Q: The target is a NUDIX domain-containing protein from a Candidatus Saccharibacteria bacterium.

Target sequence: MVERQQVRLAVYIIFRNQEGKILFIRRHNTGWKDGEYTLPAGHVDPGETAISACIHESFEEVCLKIKPEDLRLINTTQYQKPDASEPNYINLYFECLDYEGSPRIGEPEKCDDLIWVGTNEFHTIPIIDSVLLSLKAALNNIPYSSIGFKNK

Starting minibinder: SPEEEFFRLSAIAREAFKELEEMEKAGGDPEDVEALEKAAIEIFNAIDKEILKKIYEEQAKER

Predicted complex (target, then binder):
């Protein structure tokens, strides 16, 4: 029997408004990267598709209703945390240009800010560095990225 | 490497954001706030360069 690499799956959703700005939320009281901005995101649970995760995370975190046909996978990032004993991640970055509702903070115990930021204004907020790297790759039409892997 | 330099620059940017936040809370001198904001932009320009280098280097390896 051949052992297979196990990974955790997460989805990240890139929402754009009519001006082309991207929706960010700020972490709060989570114990990790608090005060830094990220995209609406979440783990893909066992038995769930990445599309399904996008749908419920969008509603839970930012109160937006979306349809599967409005999601486009535009970057996949393979991420290895600095501690090599931790599993690596497959982070799926989806773009969503059509949605129902106006974004609002859905989980205020874990999120204390929600803003639209232009792609030329990323310098104005502290974005989680791995998210910034993957987002920039996605915006440069790079369908695959890797972070944290050493040359071997 | 570009990735290592990106993380180094990102840490510097994070500290700059902390300083800006503290300065704004304390009612800091507008000229000092502006100078730090300009430094933050320069850091992000360097960050962009390292991201592009990483992208191009990874594409060259896959050839």
């Amino acid at each position: 029997m051949v052992e297979r690499q196990q990974v955790r799956l997460a989805v990240y959703i890139i929402f754009r408004n009519q001006e082309g700005k991207i929706l960010f939320i700020r972490r709060h009281n989570t114990g990790w990267k608090d005060g830094e901005y990220t995209l609406p995101a979440g783990h893909v649970d066992p038995g769930e598709t990445a599309i399904s995760a996008c749908i419920h995370e969008s509603f839970e975190e930012v109160c937006l209703k979306i349809k599967p046909e409005d999601l486009r996978l535009i970057n996949t990032t393979q991420y290895q945390k600095p501690d090599a004993s931790e599993p690596n991640y497959i982070n799926l970055y989806f773009e969503c240009l059509d949605y129902e509702g106006s974004p609002r903070i859905g989980e205020p115990e874990k999120c204390d800010d929600l803003i639209w930021v232009g792609t030329n204004e990323f310098h104005t907020i502290p974005i989680i560095d791995s998210v910034l790297l993957s987002l920039k790759a996605a915006l440069n039409n790079i369908p695959y990225s890797s972070i944290g892997f050493k040359n071997k | 490497s570009p990735e290592e330099e990106f993380f180094r620059l990102s840490a510097i940017a994070r500290e700059a954001f902390k300083e800006l936040e503290e300065m704004e809370k304390a009612g800091g001198d507008p000229e000092d706030v502006e100078a730090l904001e300009k430094a933050a932009i320069e850091i992000f320009n360097a960050i962009d360069k390292e991201i592009l280098k990483k992208i191009y280097e990874e594409q060259a390896k896959e050839r």

A: All structures and binding effects here are computed predictions, not measurements.

Q: The first step is R14F+K61H+E62I on the binder. R14, in helix 1, salt-bridges target D129 and touches E36, close to the like-charged K33. K61 and E62 only graze the target. What happens?

A: The modelled interaction gets weaker, so the start remains the running best. The binder shifts, with F14 against target T124, I125 and P126 and I62 against F149. Losing the salt bridge may contribute, as may binder F17 losing hold of I125 and P126.

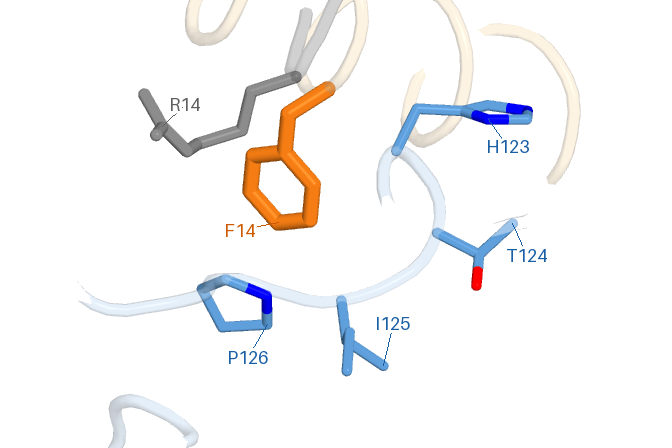
R14F near target H123 to P126, with the old binder laid onto the new pose; old side chains are gray, new ones orange and target residues blue. Only one of the repeated predictions is pictured each time, with dashes for its possible hydrogen bonds; the text goes by what most predictions agree on, which may be fewer bonds.

Q: What about E3N+F6V+S10T+E58Q? E3 touches target I147 and hydrogen-bonds to G148's backbone, F6 rests on D129 and L133, S10 brushes D129, and E58 hydrogen-bonds to S146.

A: It is far inferior by the score, with no reliable placement. Valine may leave the ring's space unfilled, though any of the substitutions could be responsible.

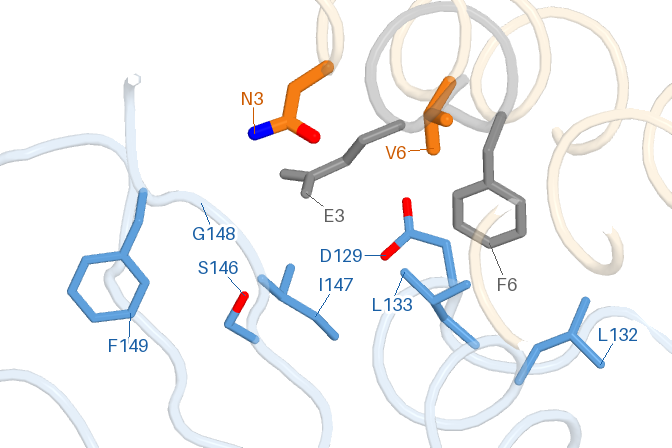
F6V and E3N overlaid on the earlier pose, near target D129, L133 and I147.

Q: Next is R14H+I41A. R14 pairs with target D129, and I41, in helix 2, leans on H123.

A: It underperforms in silico and is dropped. In a shifted pose, H14 touches target P126 and hydrogen-bonds to I127's backbone, while A41 still reaches H123. Those bonds may not repay the lost salt bridge and binder K54's lost contacts.

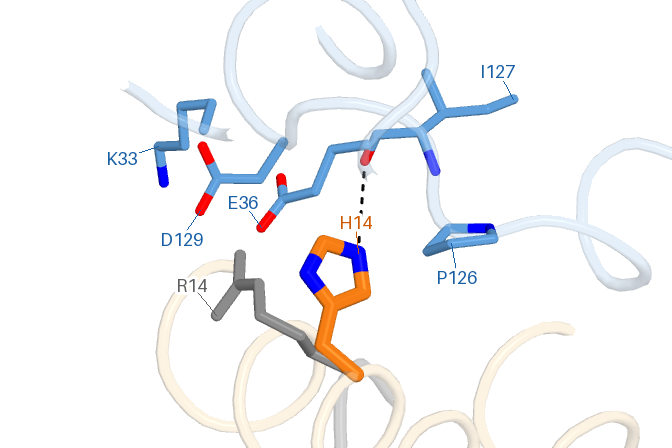
R14H with target E36, P126, I127 and D129.

Q: And M23L+K53P+E62R? M23 and K53 have no lasting target contact, and E62, in the tail, grazes Y144.

A: This is predicted to stabilize the complex and becomes the running best. R62 hydrogen-bonds to target K152's backbone, while L23 and P53 stay clear. The pose moves, bringing binder L52 onto K136 and Y56 to A137. Proline tends to disrupt helices and might reposition the end of helix 2, but its effect is not isolated.

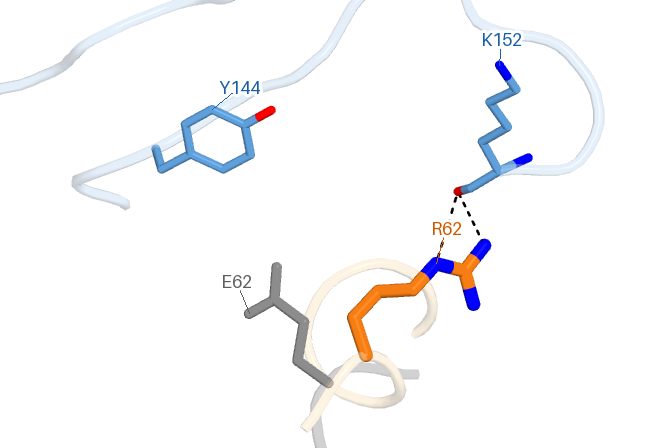
E62R with target Y144 and K152.

Q: How does E3Q+F6V+F17V fare? E3 holds target I147 and G148, F6 now covers D129, L132 and L133, and F17 lies on the T124 to P126 loop.

A: The modelled interaction gets much weaker, and no dependable pose emerges. Shrinking both rings probably removes too much of helix 1's packing surface.

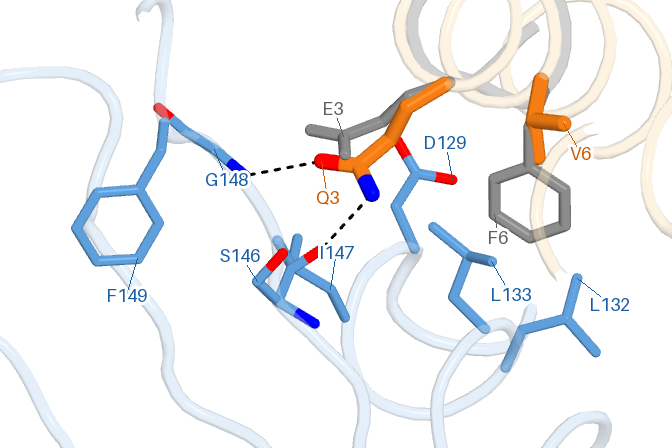
E3Q and F6V near target L132, L133, I147 and G148.

Q: Consider F6Q+L52P+Q59N. F6 sits against the target's leucines, L52 meets K136, and Q59 skims I142 and Y144 to S146.

A: It is predicted to destabilize the complex greatly, leaving the placement uncertain. Polar glutamine may suit the leucines poorly, and a proline beside P53 could distort helix 2.

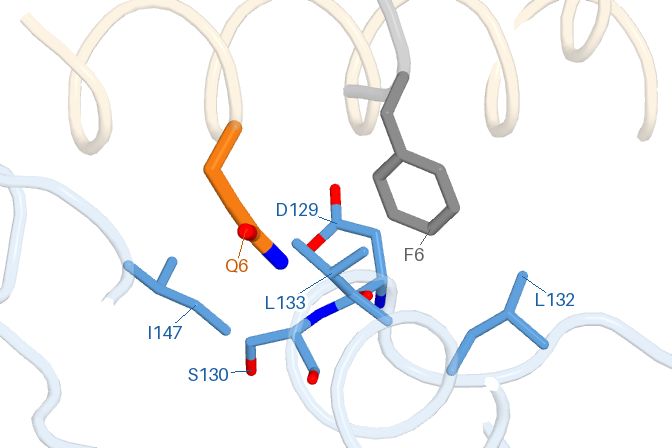
F6Q overlaid on the earlier pose, near target D129, L132 and L133.

Q: What of E3D+F6M+R14V? E3 and F6 have the same partners, and R14 now salt-bridges target E36 and D129 and touches P126.

A: It underperforms badly in silico, without a trustworthy pose. Methionine is hydrophobic but lacks a flat ring, and valine offers no side-chain hydrogen bonds; either could matter.

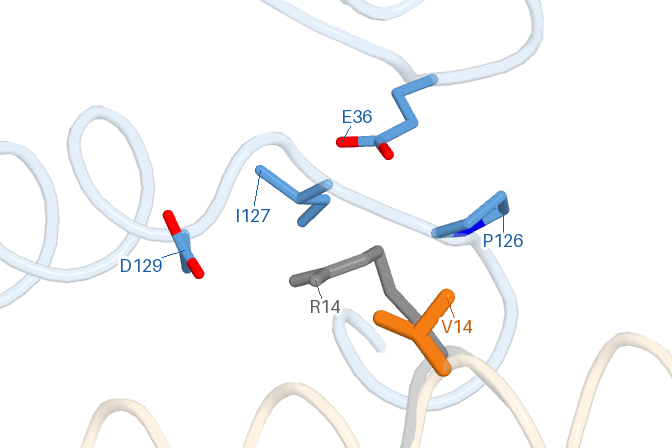
R14V overlaid on the earlier pose, near target E36, P126 and D129.

Q: In helix 2, take I41V+F44M+L52K+Q59I. I41 touches target H123, F44 nestles against F122, H123 and L132, L52 meets K136, and Q59 makes only glancing contact.

A: The result is far inferior by the score, and its position is unresolved. Plausibly the ring at 44 is missed, or K52 repels target K136.

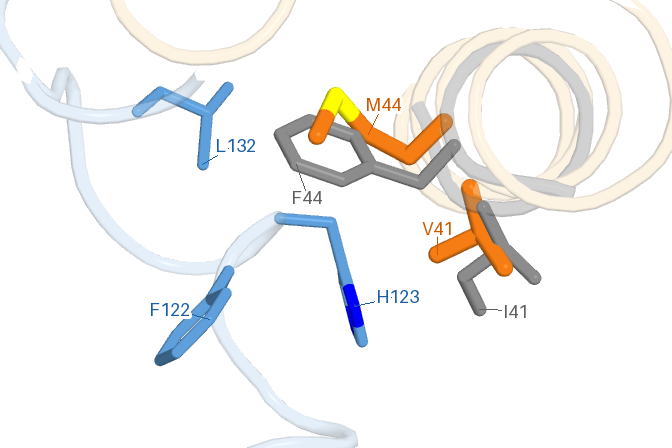
F44M and I41V overlaid on the earlier pose, near target F122, H123 and L132.

Q: Then E3D+F6A+Y56F? E3 holds target I147 and G148, and F6 covers the leucines. Y56 lies against A137, N140 and I142, hydrogen-bonding to the backbone of K136 and A137.

A: The modelled interaction gets far weaker, with no convincing pose. Alanine removes F6's whole ring, a much bigger change than Y56 losing its hydroxyl, so it is the likelier cause.

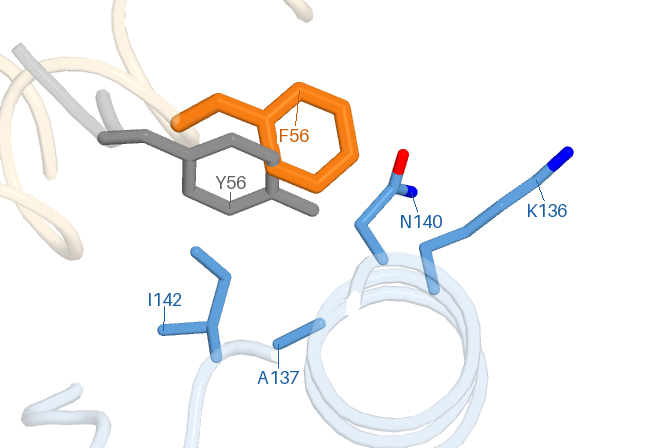
Y56F overlaid on the earlier pose, near target K136, A137, N140 and I142.

Q: How about F6Y+R14E? F6 touches target D129, L132 and L133, and R14 pairs with E36 and D129.

A: A large destabilization is predicted, and the binder finds no clear placement. E14 would face acidic residues, so repulsion is a reasonable guess, though Y6's hydroxyl may also fit poorly.

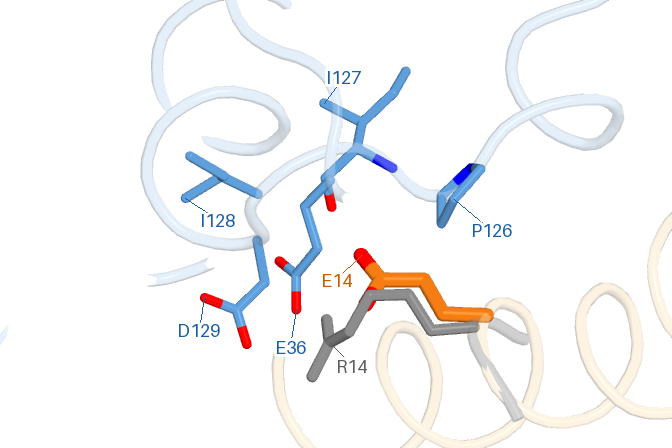
R14E overlaid on the earlier pose, near target E36 and D129.

Q: Now R14I+F17R+F44L. R14 holds those salt bridges, F17 covers target T124 to P126, and F44 contacts F122, H123 and L132.

A: It is far inferior by the score. The pose shifts, and I14 touches target E36 and P126 without polar bonds. R17 keeps the loop contacts and bonds to T124's backbone, but L44 reaches only H123. The losses at 14 and 44 probably outweigh that bond.

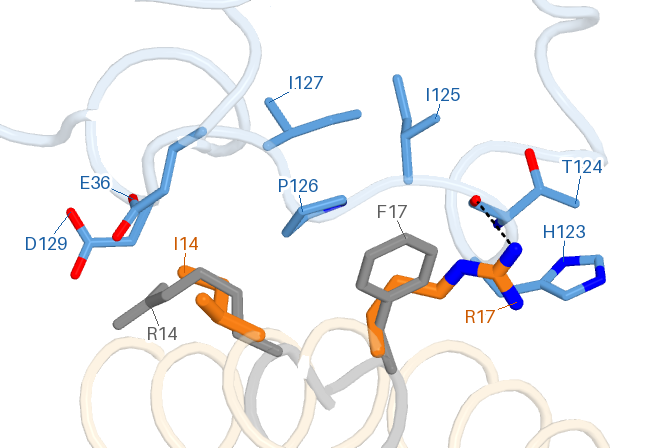
R14I and F17R with target E36 and T124 to P126.

Q: What does R14Q+F17H do? Again, R14 pairs with target E36 and D129, and F17 rests on the loop.

A: It outperforms the running best in silico and replaces it. Q14 hydrogen-bonds to target E36 and I127's backbone while touching P126. H17 keeps the loop packing and adds bonds to the backbone of H123 and I125. Together they seem to satisfy the loop's exposed backbone well enough to make the salt bridges dispensable.

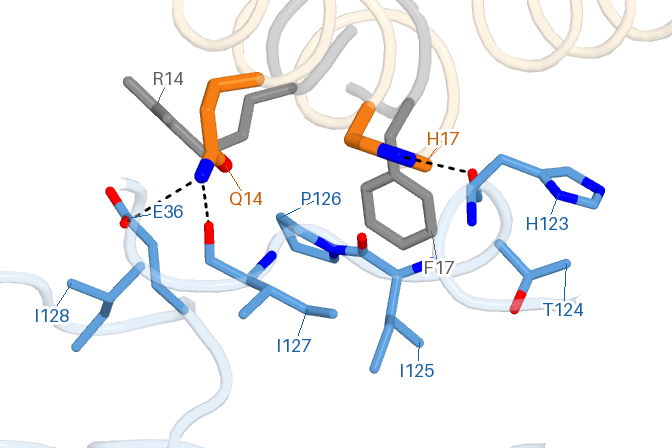
R14Q and F17H with target E36 and H123 to I127.

Q: Next comes Q14D+L52F+Y56E+Q59R. Q14 bonds to target E36 and I127, L52 touches K136, Y56 lies along A137, N140 and I142, and Q59 skims S146 and its neighbors.

A: The modelled interaction gets much weaker, and no pose is reliable. D14 would bring negative charge near target E36, and E56 would swap a packing ring for a charge, so both are suspects.

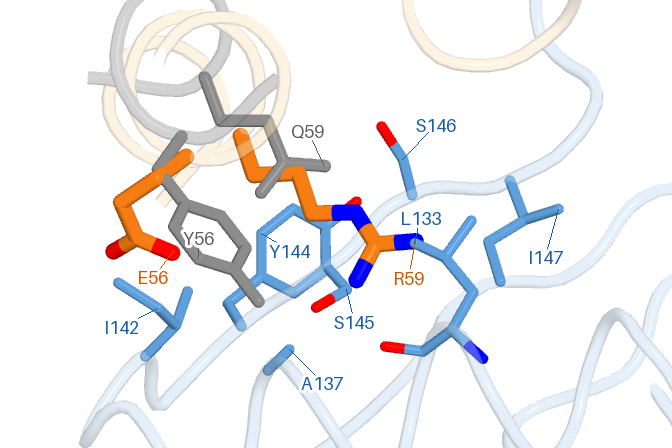
Y56E and Q59R overlaid on the earlier pose, near target A137, I142 and S146.

Q: And A40I+F44Y+I55V, all in helix 2? A40 grazes target H123, F44 sits against F122, H123 and L132, and I55 brushes L133.

A: This is superior by the score and is carried forward. I40 now packs against target H123, Y44 keeps the ring's partners, and V55 still only brushes L133. Binder R62 also gains contact with F149. Fuller packing around H123 may explain the gain.

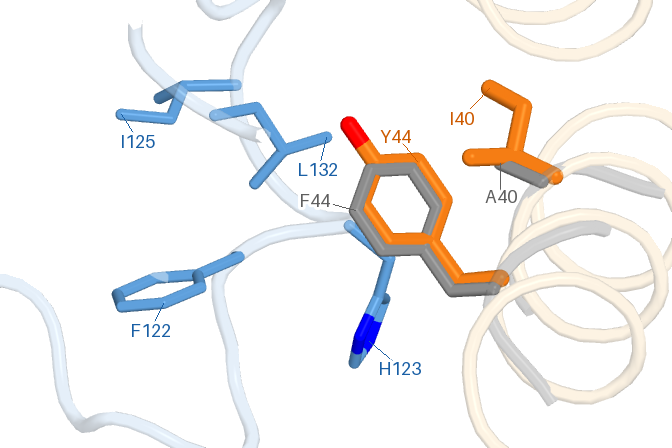
F44Y and A40I with target F122, H123 and L132.

Q: What follows from I40S+Y44E+Q59R? I40 and Y44 both touch target H123, Y44 also reaches F122 and L132, and Q59 now bonds to S146's backbone.

A: It underperforms by a wide margin in silico. S40 still touches target H123, and R59 bonds to S146. E44 gains a hydrogen bond to H123 and a salt bridge with K136 but loses F122 and L132, while binder Q14 and H17 lose backbone bonds. New polar contacts apparently cannot make up for these losses.

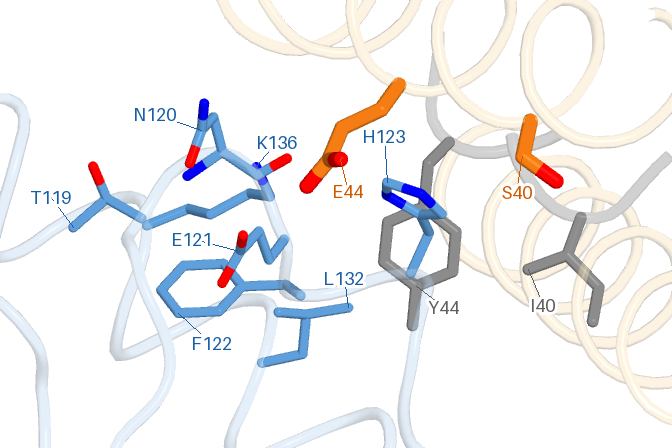
Y44E and I40S with target F122, H123, L132 and K136.

Q: Take S10V+E24R+K38D+Y56F. S10 grazes target D129 and L132, E24 and K38 make no lasting contact, and Y56 packs and hydrogen-bonds around A137.

A: It is predicted to stabilize the complex and becomes the running best. V10 packs against target D129, which binder F6 no longer touches, while R24 and D38 stay clear. F56 covers K136, A137, N140 and I142 without hydrogen bonds. The hydroxyl thus looks dispensable, suggesting the earlier E3D+F6A+Y56F suffered from its other substitutions.

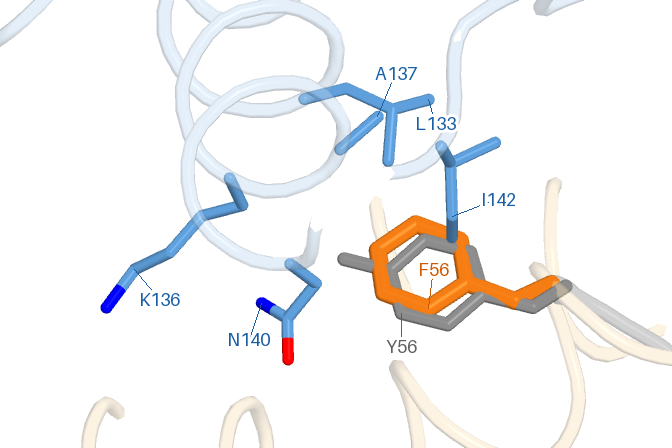
Y56F with target K136, A137, N140 and I142.

Q: What about E21L+K49Q+K61E? None of these binder residues has a steady target contact.

A: The modelled interaction is essentially unchanged, and the running best stays. L21 and Q49 remain clear and E61 only grazes target K152, so there is probably little to gain or lose.

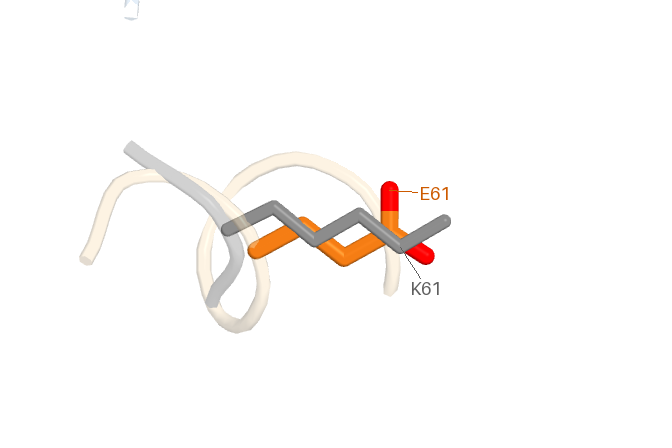
K61E, with no target residue close enough to be drawn.

Q: Which design is best overall?

A: The one carrying M23L+K53P+E62R, R14Q+F17H, A40I+F44Y+I55V and S10V+E24R+K38D+Y56F. It is far superior to the start by the score, with a confidently predicted interface.

Final sequence: SPEEEFFRLVAIAQEAHKELEELRKAGGDPEDVEALEDAIIEIYNAIDKEILPKVFEEQAKRR

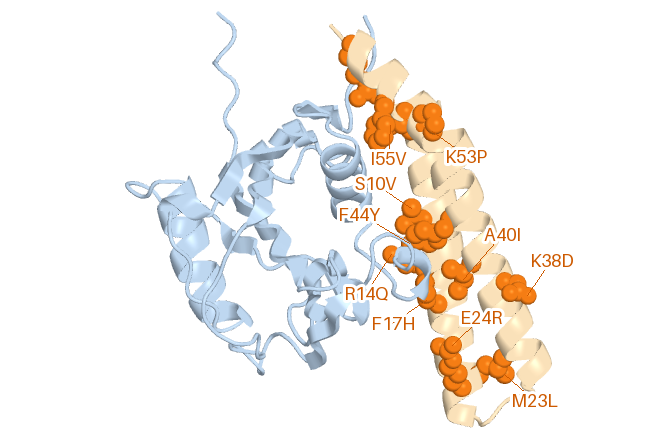
The final complex, with the target pale blue, the binder pale orange and side chains that differ from the start as orange spheres.

Q: What does this target want from a binder?

A: The predictions favor aromatic rings on its hydrophobic patches: binder F6 and F7 around target L133, Y44 against F122, H123 and L132, and F56 beside A137 and I142. Aliphatic V10, I40, I41 and L52 fill the edges. The target's H123 to I127 stretch suits neutral hydrogen-bonding side chains, namely binder Q14 and H17. Binder D48 pairs with target K136, while E3, Q59 and R62 bond to the backbone between S146 and F149.

The predictions disfavor replacing F6, removing the ring at 44, and putting acidic or purely hydrophobic residues at 14. Since substitutions always came in groups, each of these preferences is an inference.